How does a binder grip a patch where oily side chains lie among charged and polar ones? The target here, a DNA-binding protein from Pseudomonadota, offers such a surface, spread over helices, loops and a short strand. A partner has to cover the hydrophobic groups while compensating any polar ones that lose their water.

The target sequence: MSAKKDDSLDLCSIKTFAEMSGVSVEEAINWADSGAIPSMKLADFRMVNLARLRDDLLKGKTEFQPGDYSHV

The starting binder, a nanobody: EVQLVESGGGLVQPGGSLTLSCAASGFTVSTNFMAWYRQAPGKKRELVAGIWATGSTEYMDSVKGRFTISRDNAKNSVYLQMNSLRAEDTAVYYCATVGFGGVFSRGGSITALWGQGTLVTVSS

A model of the two together, with the target as the first chain:
């Protein structure tokens, strides 16, 4: 990966996502559980798929509904 | 009441510069994902730039190196510095938040709050 243009995280913890987005950890958990944001399992942890989220935002997604993303 | 109010649009020559401002009320910009979108006539609205609560920024490819998103937490405001403007940058520019700060999350959905838009015209 290019360090300057592509050094964004691809995955992050629910806690890190809450910090990035300004939402409570409880809300971020609920969003991941409902599929309102993309998440995936990595080992024993559920992680926010930040690469997928960033891509969808850049493509113009502005509304996120429960079920928009499948649990993986 | 939650509001976003854009200003700073206008007519500018190619190669020129313009600074857009977005004043927020009813919520705190520094704890939200804030973004600038634009919509040209007959085209879909597209994300131009975003800034996460952490200060990390995102840009669409065509504006990288020319546009800079920033915020002033004391003024509860977000800015878009636009340099090296081109005719293709002509659009209505909207300030938005995508509801990540919880204020706009309802029934488990995440929705955007939009300003009224400010017109930028790049023309010789």
């Amino acid at each position: 990966m290019s360090a300057k243009k592509d050094d964004s995280l691809d995955l992050c913890s629910i806690k890190t996502f809450a910090e990035m987005s300004g939402v409570s950890v409880e809300e971020a958990i609920n969003w991941a559980d409902s599929g309102a944001i993309p998440s995936m399992k990595l080992a024993d942890f559920r992680m926010v798929n930040l690469a997928r989220l960033r891509d969808d935002l850049l493509k113009g997604k502005t509304e996120f509904q429960p079920g928009d993303y499948s649990h993986v | 009441e939650v509001q976003l109010v854009e200003s700073g649009g206008g007519l500018v020559q190619p190669g020129g510069s313009l600074t857009l401002s977005c004043a927020a009320s009813g919520f705190t910009v520094s704890t939200n994902f804030m973004a600038w979108y634009r919509q040209a006539p007959g085209k879909k609205r597209e994300l131009v730039a975003g800034i996460w609560a952490t200060g990390s920024t995102e840009y669409m490819d065509s504006v990288k190196g020319r546009f800079t998103i920033s915020r002033d937490n004391a003024k509860n405001s977000v800015y878009l510095q636009m340099n090296s403007l081109r005719a293709e940058d002509t659009a209505v520019y909207y300030c938005a938040t995508v509801g990540f700060g919880g204020v706009f999350s309802r029934g488990g959905s995440i929705t955007a709050l939009w300003g009224q838009g400010t017109l930028v015209t790049v023309s010789s």

All structures and outcomes here were computed, and none was measured in a lab. Residues are numbered sequentially along each chain, without an antibody numbering scheme.

In the starting model, the nanobody's second binding loop, CDR2, lay against the target's helices around Met20 and Leu57, while the long CDR3 reached target Trp31 and the strand around Phe64. Each variant was made from, and compared with, the best design so far, called the reference.

The first variant changed Thr31 to Ser in CDR1 and Thr54 to Ser in CDR2, and predicted binding was stronger. Position 31 still only grazed the target. Ser54 kept its packing against target Met20 and added a backbone hydrogen bond to it. Binder Ala53 gained contact with target Ser21, although binder Ala112 lost its backbone bond to target Thr62. Shedding a methyl group may have let CDR2 settle closer, but neither mutation was tested alone. This became the reference.

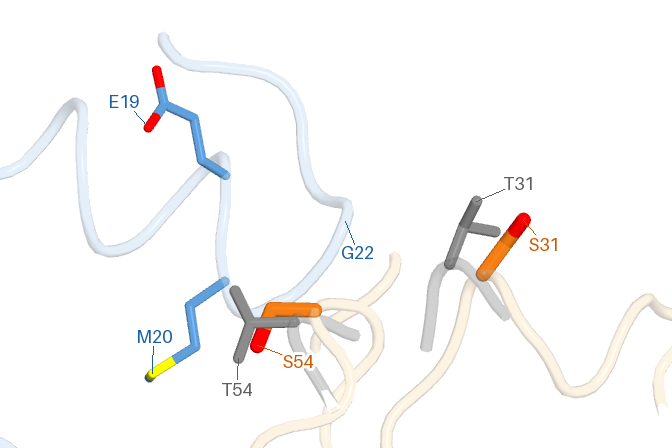
Thr54 to Ser and Thr31 to Ser near target Glu19, Met20 and Gly22, with old side chains gray, new ones orange and target residues blue. Each close-up shows one of several predicted models, with close polar atoms joined by dashes; the text goes by what most predictions agree on, which may be fewer bonds.

Changing Trp52 to Tyr in CDR2 and Phe100 to Thr in CDR3 made predicted binding far weaker. Trp52 had covered target Phe17, Met20, Ser21 and Leu57, while Phe100 had met target Phe17, Leu53, Leu57 and Phe64. The variant could not be placed reliably, plausibly because the smaller side chains left this hydrophobic patch underfilled.

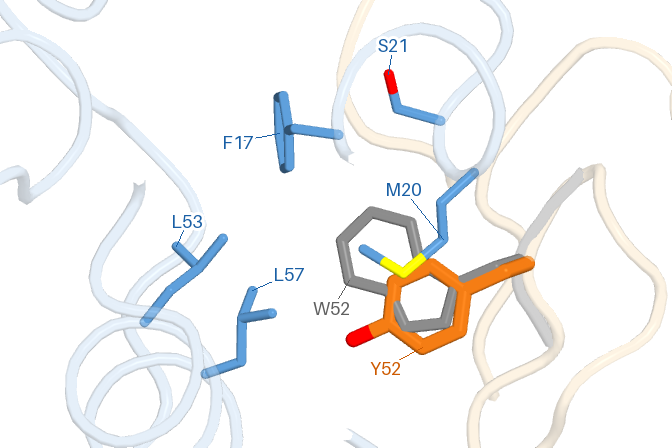
Trp52 to Tyr, overlaid on the reference pose beside target Phe17, Met20 and Leu57.

Val103 to Leu, Gly108 to Asn and Ser109 to Thr, all in CDR3, together strengthened predicted binding. Where glycine had only brushed the surface, Asn108 rested against target Asn30, Trp31, Ser34 and Pro66. Position 109 traded a hydrogen bond to target Gln65 for packing, and position 103 remained without lasting contact. Binder Phe100 also gained a backbone hydrogen bond to target Ser21. Asparagine's amide seems suited to its partly polar surroundings, though the credit belongs to the group. All three mutations were kept.

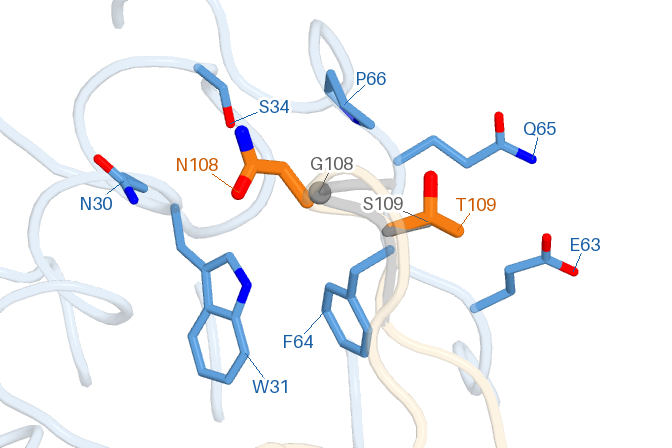
Gly108 to Asn and Ser109 to Thr near target Asn30, Trp31, Ser34, Gln65 and Pro66.

With Trp52 to Tyr and Ser54 to Phe, predicted binding was much weaker. Both original residues had touched target Met20, and no dependable pose emerged without them. A smaller ring at 52 may have left a gap, or a bulky one at 54 may have disturbed the close backbone approach.

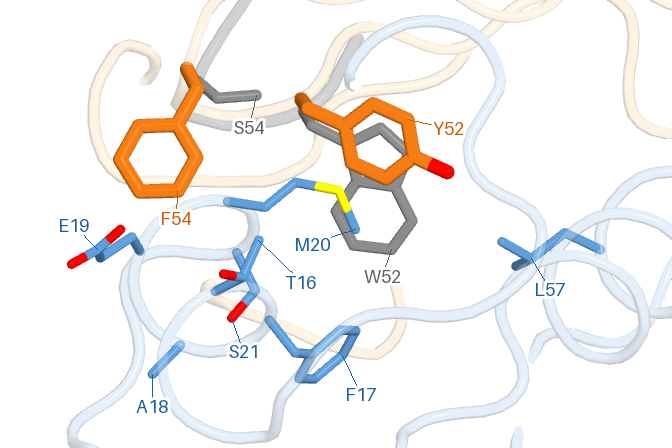
Trp52 to Tyr and Ser54 to Phe, overlaid on the reference pose near target Phe17, Met20 and Ser21.

On its own, Ile110 to Thr in CDR3 weakened predicted binding. Isoleucine had packed against target Trp31 and Phe64 and formed a backbone hydrogen bond with the latter. Threonine held none of these contacts, and the loop's hydrogen bonds to target Ser21 and Glu27 also went. Threonine is similarly branched, but probably too small and polar for those aromatic rings.

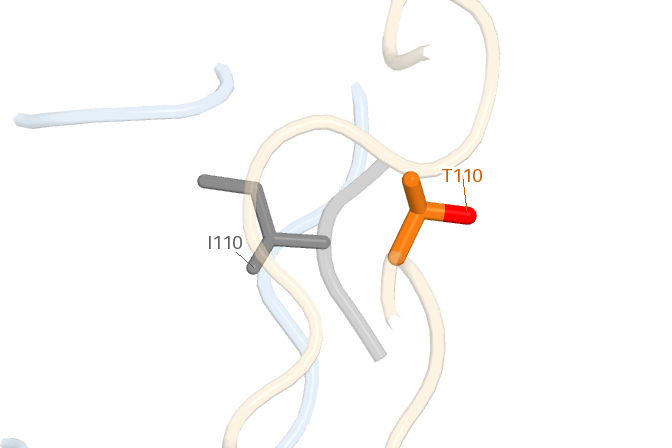
Ile110 to Thr, with the reference binder overlaid on the variant's pose.

Next came Trp52 to Met, Ser105 to Asp and Asn108 to Gly, and binding was predicted to be far weaker. No convincing complex was modelled. Beyond removing the large ring at 52 and the packing side chain at 108, this put an acid where Ser105 had hydrogen-bonded to target Glu27, which could have caused repulsion.

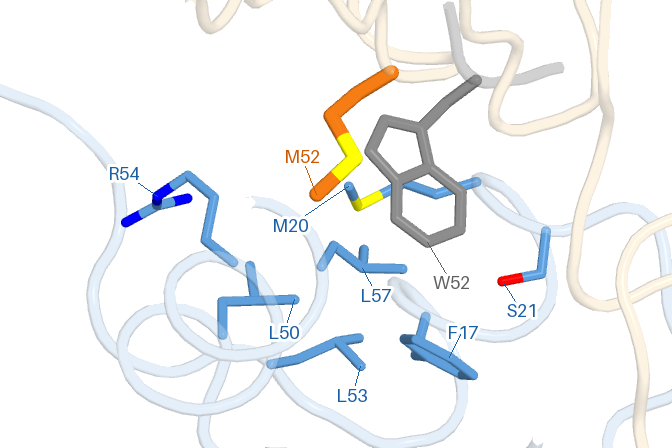
Trp52 to Met among target Phe17, Met20, Leu53 and Leu57.

Gly102 to Pro with Asn108 to Pro gave weaker predicted binding. Pro108 touched target Pro66 but gave up Asn30, Trp31 and Ser34, and position 102 lost its light contacts. CDR3's hydrogen bonds to target Ser21 and Glu27 disappeared too. Proline restricts the backbone, so either mutation might have reshaped the loop.

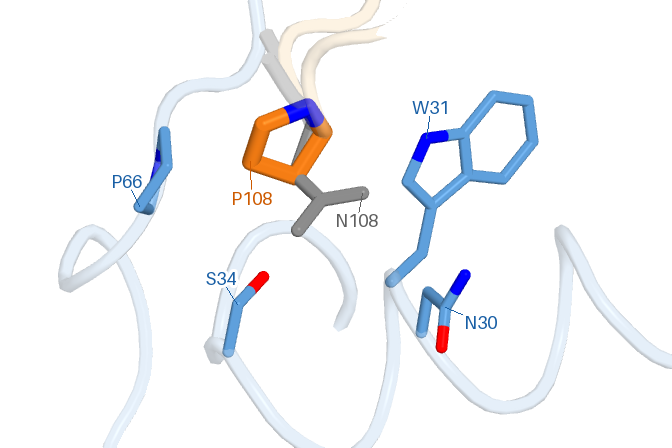
Asn108 to Pro beside target Asn30, Trp31, Ser34 and Pro66.

After Val98 to Ile and Ile110 to His in CDR3, predicted binding was weaker. The longer Ile98 reached target Thr62 as well as Phe64, but His110 only skimmed the target's strand, losing the packing on Trp31 and the backbone bond to Phe64. As with threonine, a more polar residue seemed a poor match at 110.

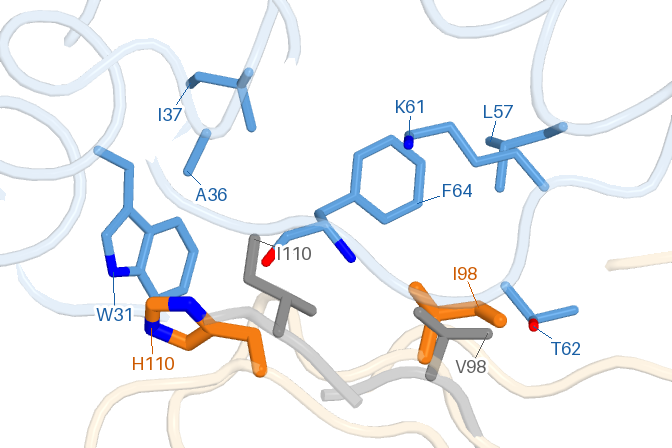
Ile110 to His and Val98 to Ile near target Trp31, Thr62 and Phe64.

Mutating Ala53 to Tyr in CDR2 and Gly99 to Tyr in CDR3 left predicted binding much weaker. Ala53 had bonded to the backbone of target Met20 and leaned on Ser21, while Gly99 had grazed target Trp31. There may have been no room for large rings, though the pose was too uncertain to tell.

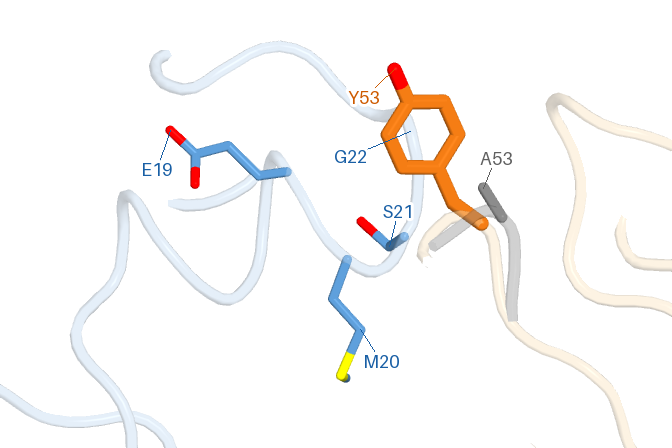
Ala53 to Tyr, overlaid on the reference pose near target Met20, Ser21 and Gly22.

The single mutation Phe104 to Leu in CDR3 yielded stronger predicted binding. Neither side chain touched the target consistently, so the contacts do not explain the gain. Leu104 was carried forward in the new reference.

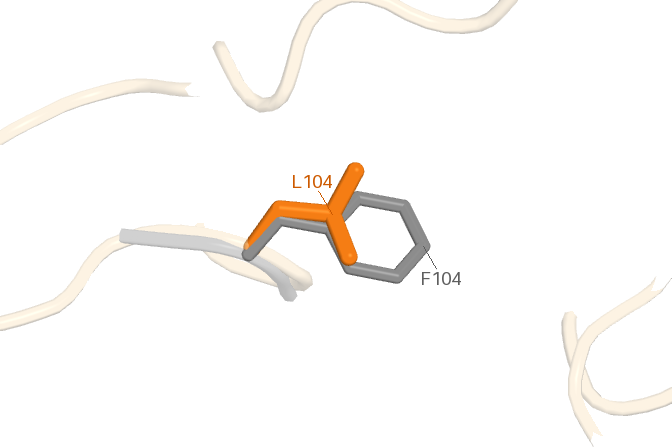
Phe104 to Leu in the binder.

When Trp52 alone was changed to Thr, predicted binding became far weaker. The tryptophan had spanned target Phe17, Met20, Ser21, Leu53 and Leu57, and without it the nanobody found no reliable position. This variant isolated position 52 and suggests that a short polar side chain cannot replace that broad ring.

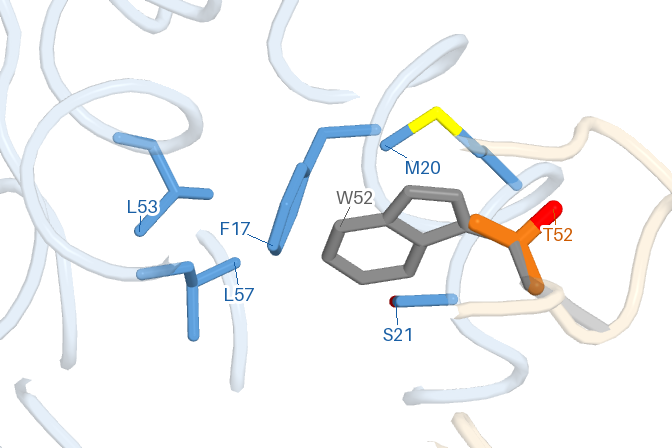
Trp52 to Thr, overlaid on the reference pose among target Phe17, Met20, Leu53 and Leu57.

Pairing Phe33 to Trp in CDR1 with Glu58 to Ser in CDR2 sharply weakened predicted binding. Phe33 had lightly touched target Leu57, and Glu58 had formed a salt bridge with target Arg54. With no trustworthy pose to inspect, the lost charge pair and crowding at 33 both remain possible causes.

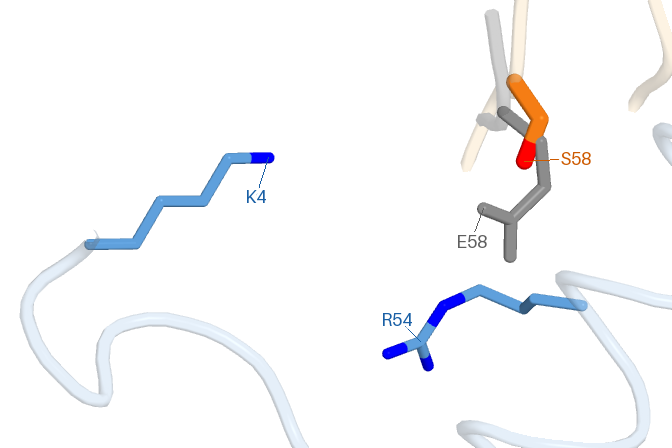
Glu58 to Ser near target Lys4 and Arg54.

For Gly102 to Arg, the prediction was much weaker binding. Arginine did form a salt bridge with target Glu27, but binder Ser105 lost its hydrogen bond to that same residue, and binder Phe100 lost its bond to target Ser21. An attractive new charge pair apparently came at the expense of the loop's existing fit.

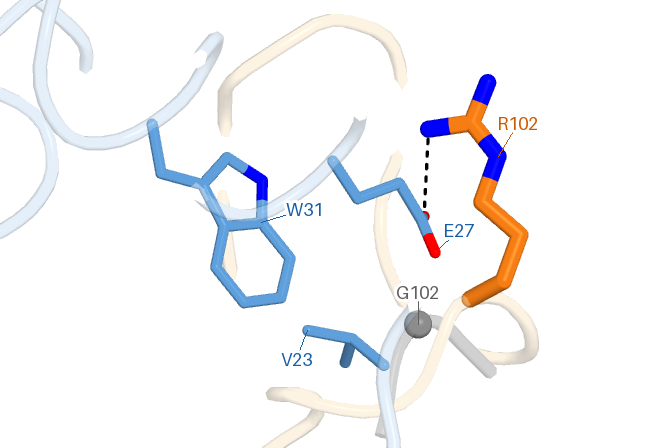
Gly102 to Arg beside target Val23, Glu27 and Trp31.

A variant combining Tyr59 to Pro in CDR2 with Gly101 to Ile and Ile110 to His in CDR3 had far weaker predicted binding. Tyr59 had grazed target Leu58, and Gly101 the stretch around target Gly22. The complex could not be modelled with confidence. Losing Ile110's packing probably contributed, and the other mutations may have strained the backbone.

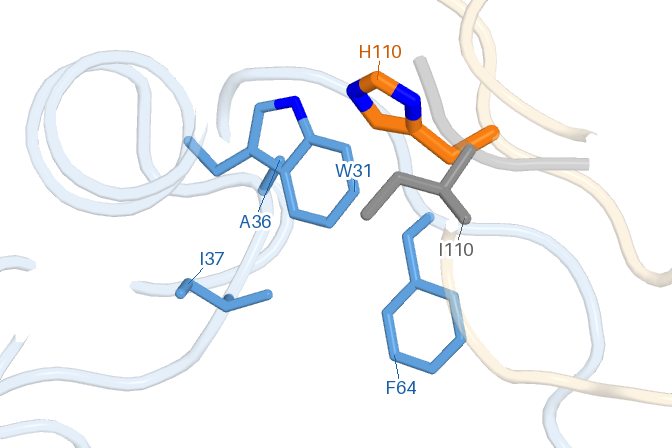
Ile110 to His near target Trp31, Ala36, Ile37 and Phe64.

Gly99 to Val by itself made predicted binding much weaker. The faint contact with target Trp31 vanished, neighbouring binder Phe100 lost its hold on target Ser21 and Leu53, and binder Ser105 let go of target Glu27. This glycine probably mattered for the loop shape it allowed.

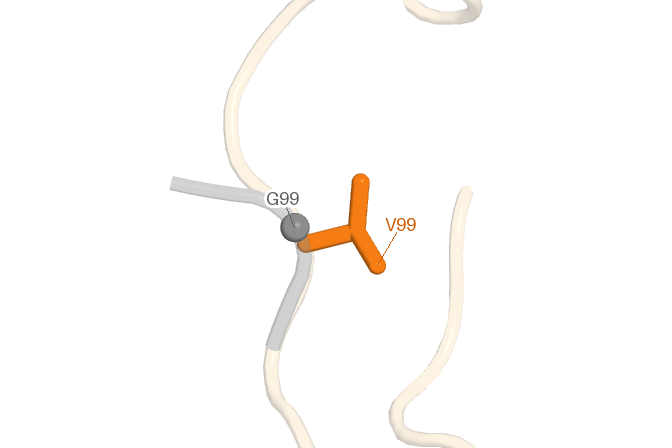
Gly99 to Val in the binder.

With Gly101 to Ala and Asn108 to Val, binding was predicted to be far weaker. Val108 touched target Ser34 and Pro66 but missed Asn30 and Trp31. Ala101 made no lasting contact, and binder Phe100 lost contacts with target Ser21 and Leu57. Even a methyl group at 101 may have displaced the loop, though its effect cannot be separated from valine's.

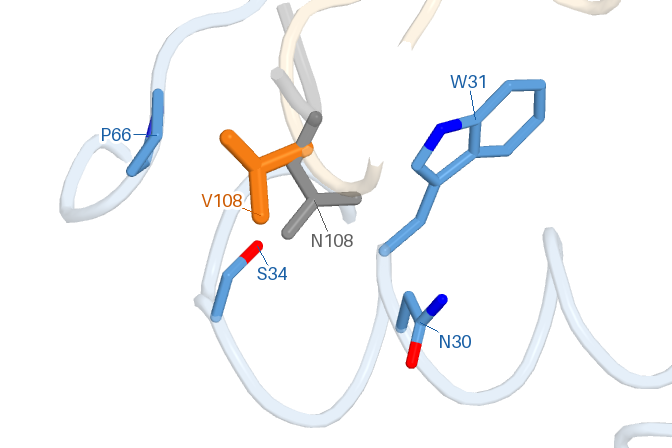
Asn108 to Val beside target Asn30, Trp31, Ser34 and Pro66.

Changing Phe33 to Tyr, Gly101 to Ile and Asn108 to Ser greatly weakened predicted binding. No clear pose emerged. Serine may have been too short to match asparagine's reach across target Asn30, Trp31 and Ser34, or added bulk at the lightly contacting positions 33 and 101 may have interfered.

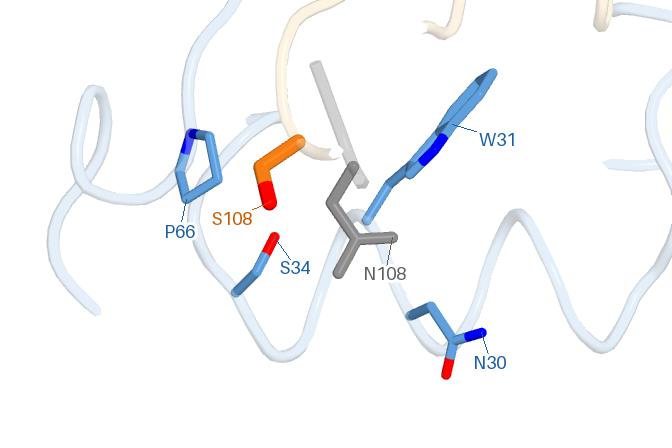
Asn108 to Ser near target Asn30, Trp31, Ser34 and Pro66.

The best design overall carried Ser31, Ser54, Leu103, Leu104, Asn108 and Thr109. Its predicted binding was far stronger than the starting nanobody's, and its interface was modelled with moderate confidence.

Its sequence: EVQLVESGGGLVQPGGSLTLSCAASGFTVSSNFMAWYRQAPGKKRELVAGIWASGSTEYMDSVKGRFTISRDNAKNSVYLQMNSLRAEDTAVYYCATVGFGGLLSRGNTITALWGQGTLVTVSS

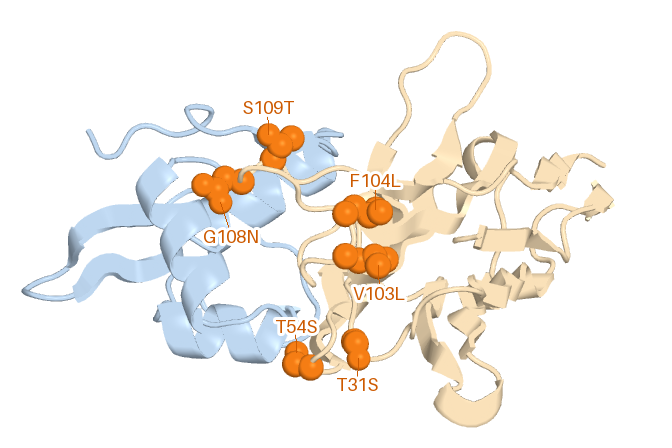
The final complex, with the target pale blue, the binder pale orange and side chains that differ from the start as orange spheres.

Against this target, the predictions favor hydrophobic anchors: a broad tryptophan at binder position 52 over target Phe17, Met20 and Leu57, and isoleucine at 110 against target Trp31 and Phe64. Binder Phe100 covered the hydrophobic surface alongside them, though it was never changed alone. Around these anchors, the favored design had small residues at 53 and 54 bonding to the backbone of target Met20, Glu58 paired with target Arg54, Ser105 bonded to target Glu27, and Asn108 against target Asn30, Trp31 and Ser34. Those preferences rest on contacts and combined mutations, so they are less certain.

The predictions argue against shrinking binder Trp52, making position 110 polar, or replacing the glycines at 99 and 102, and probably 101. Those glycines made little contact themselves, but they appeared to let the rest of CDR3 fit the target.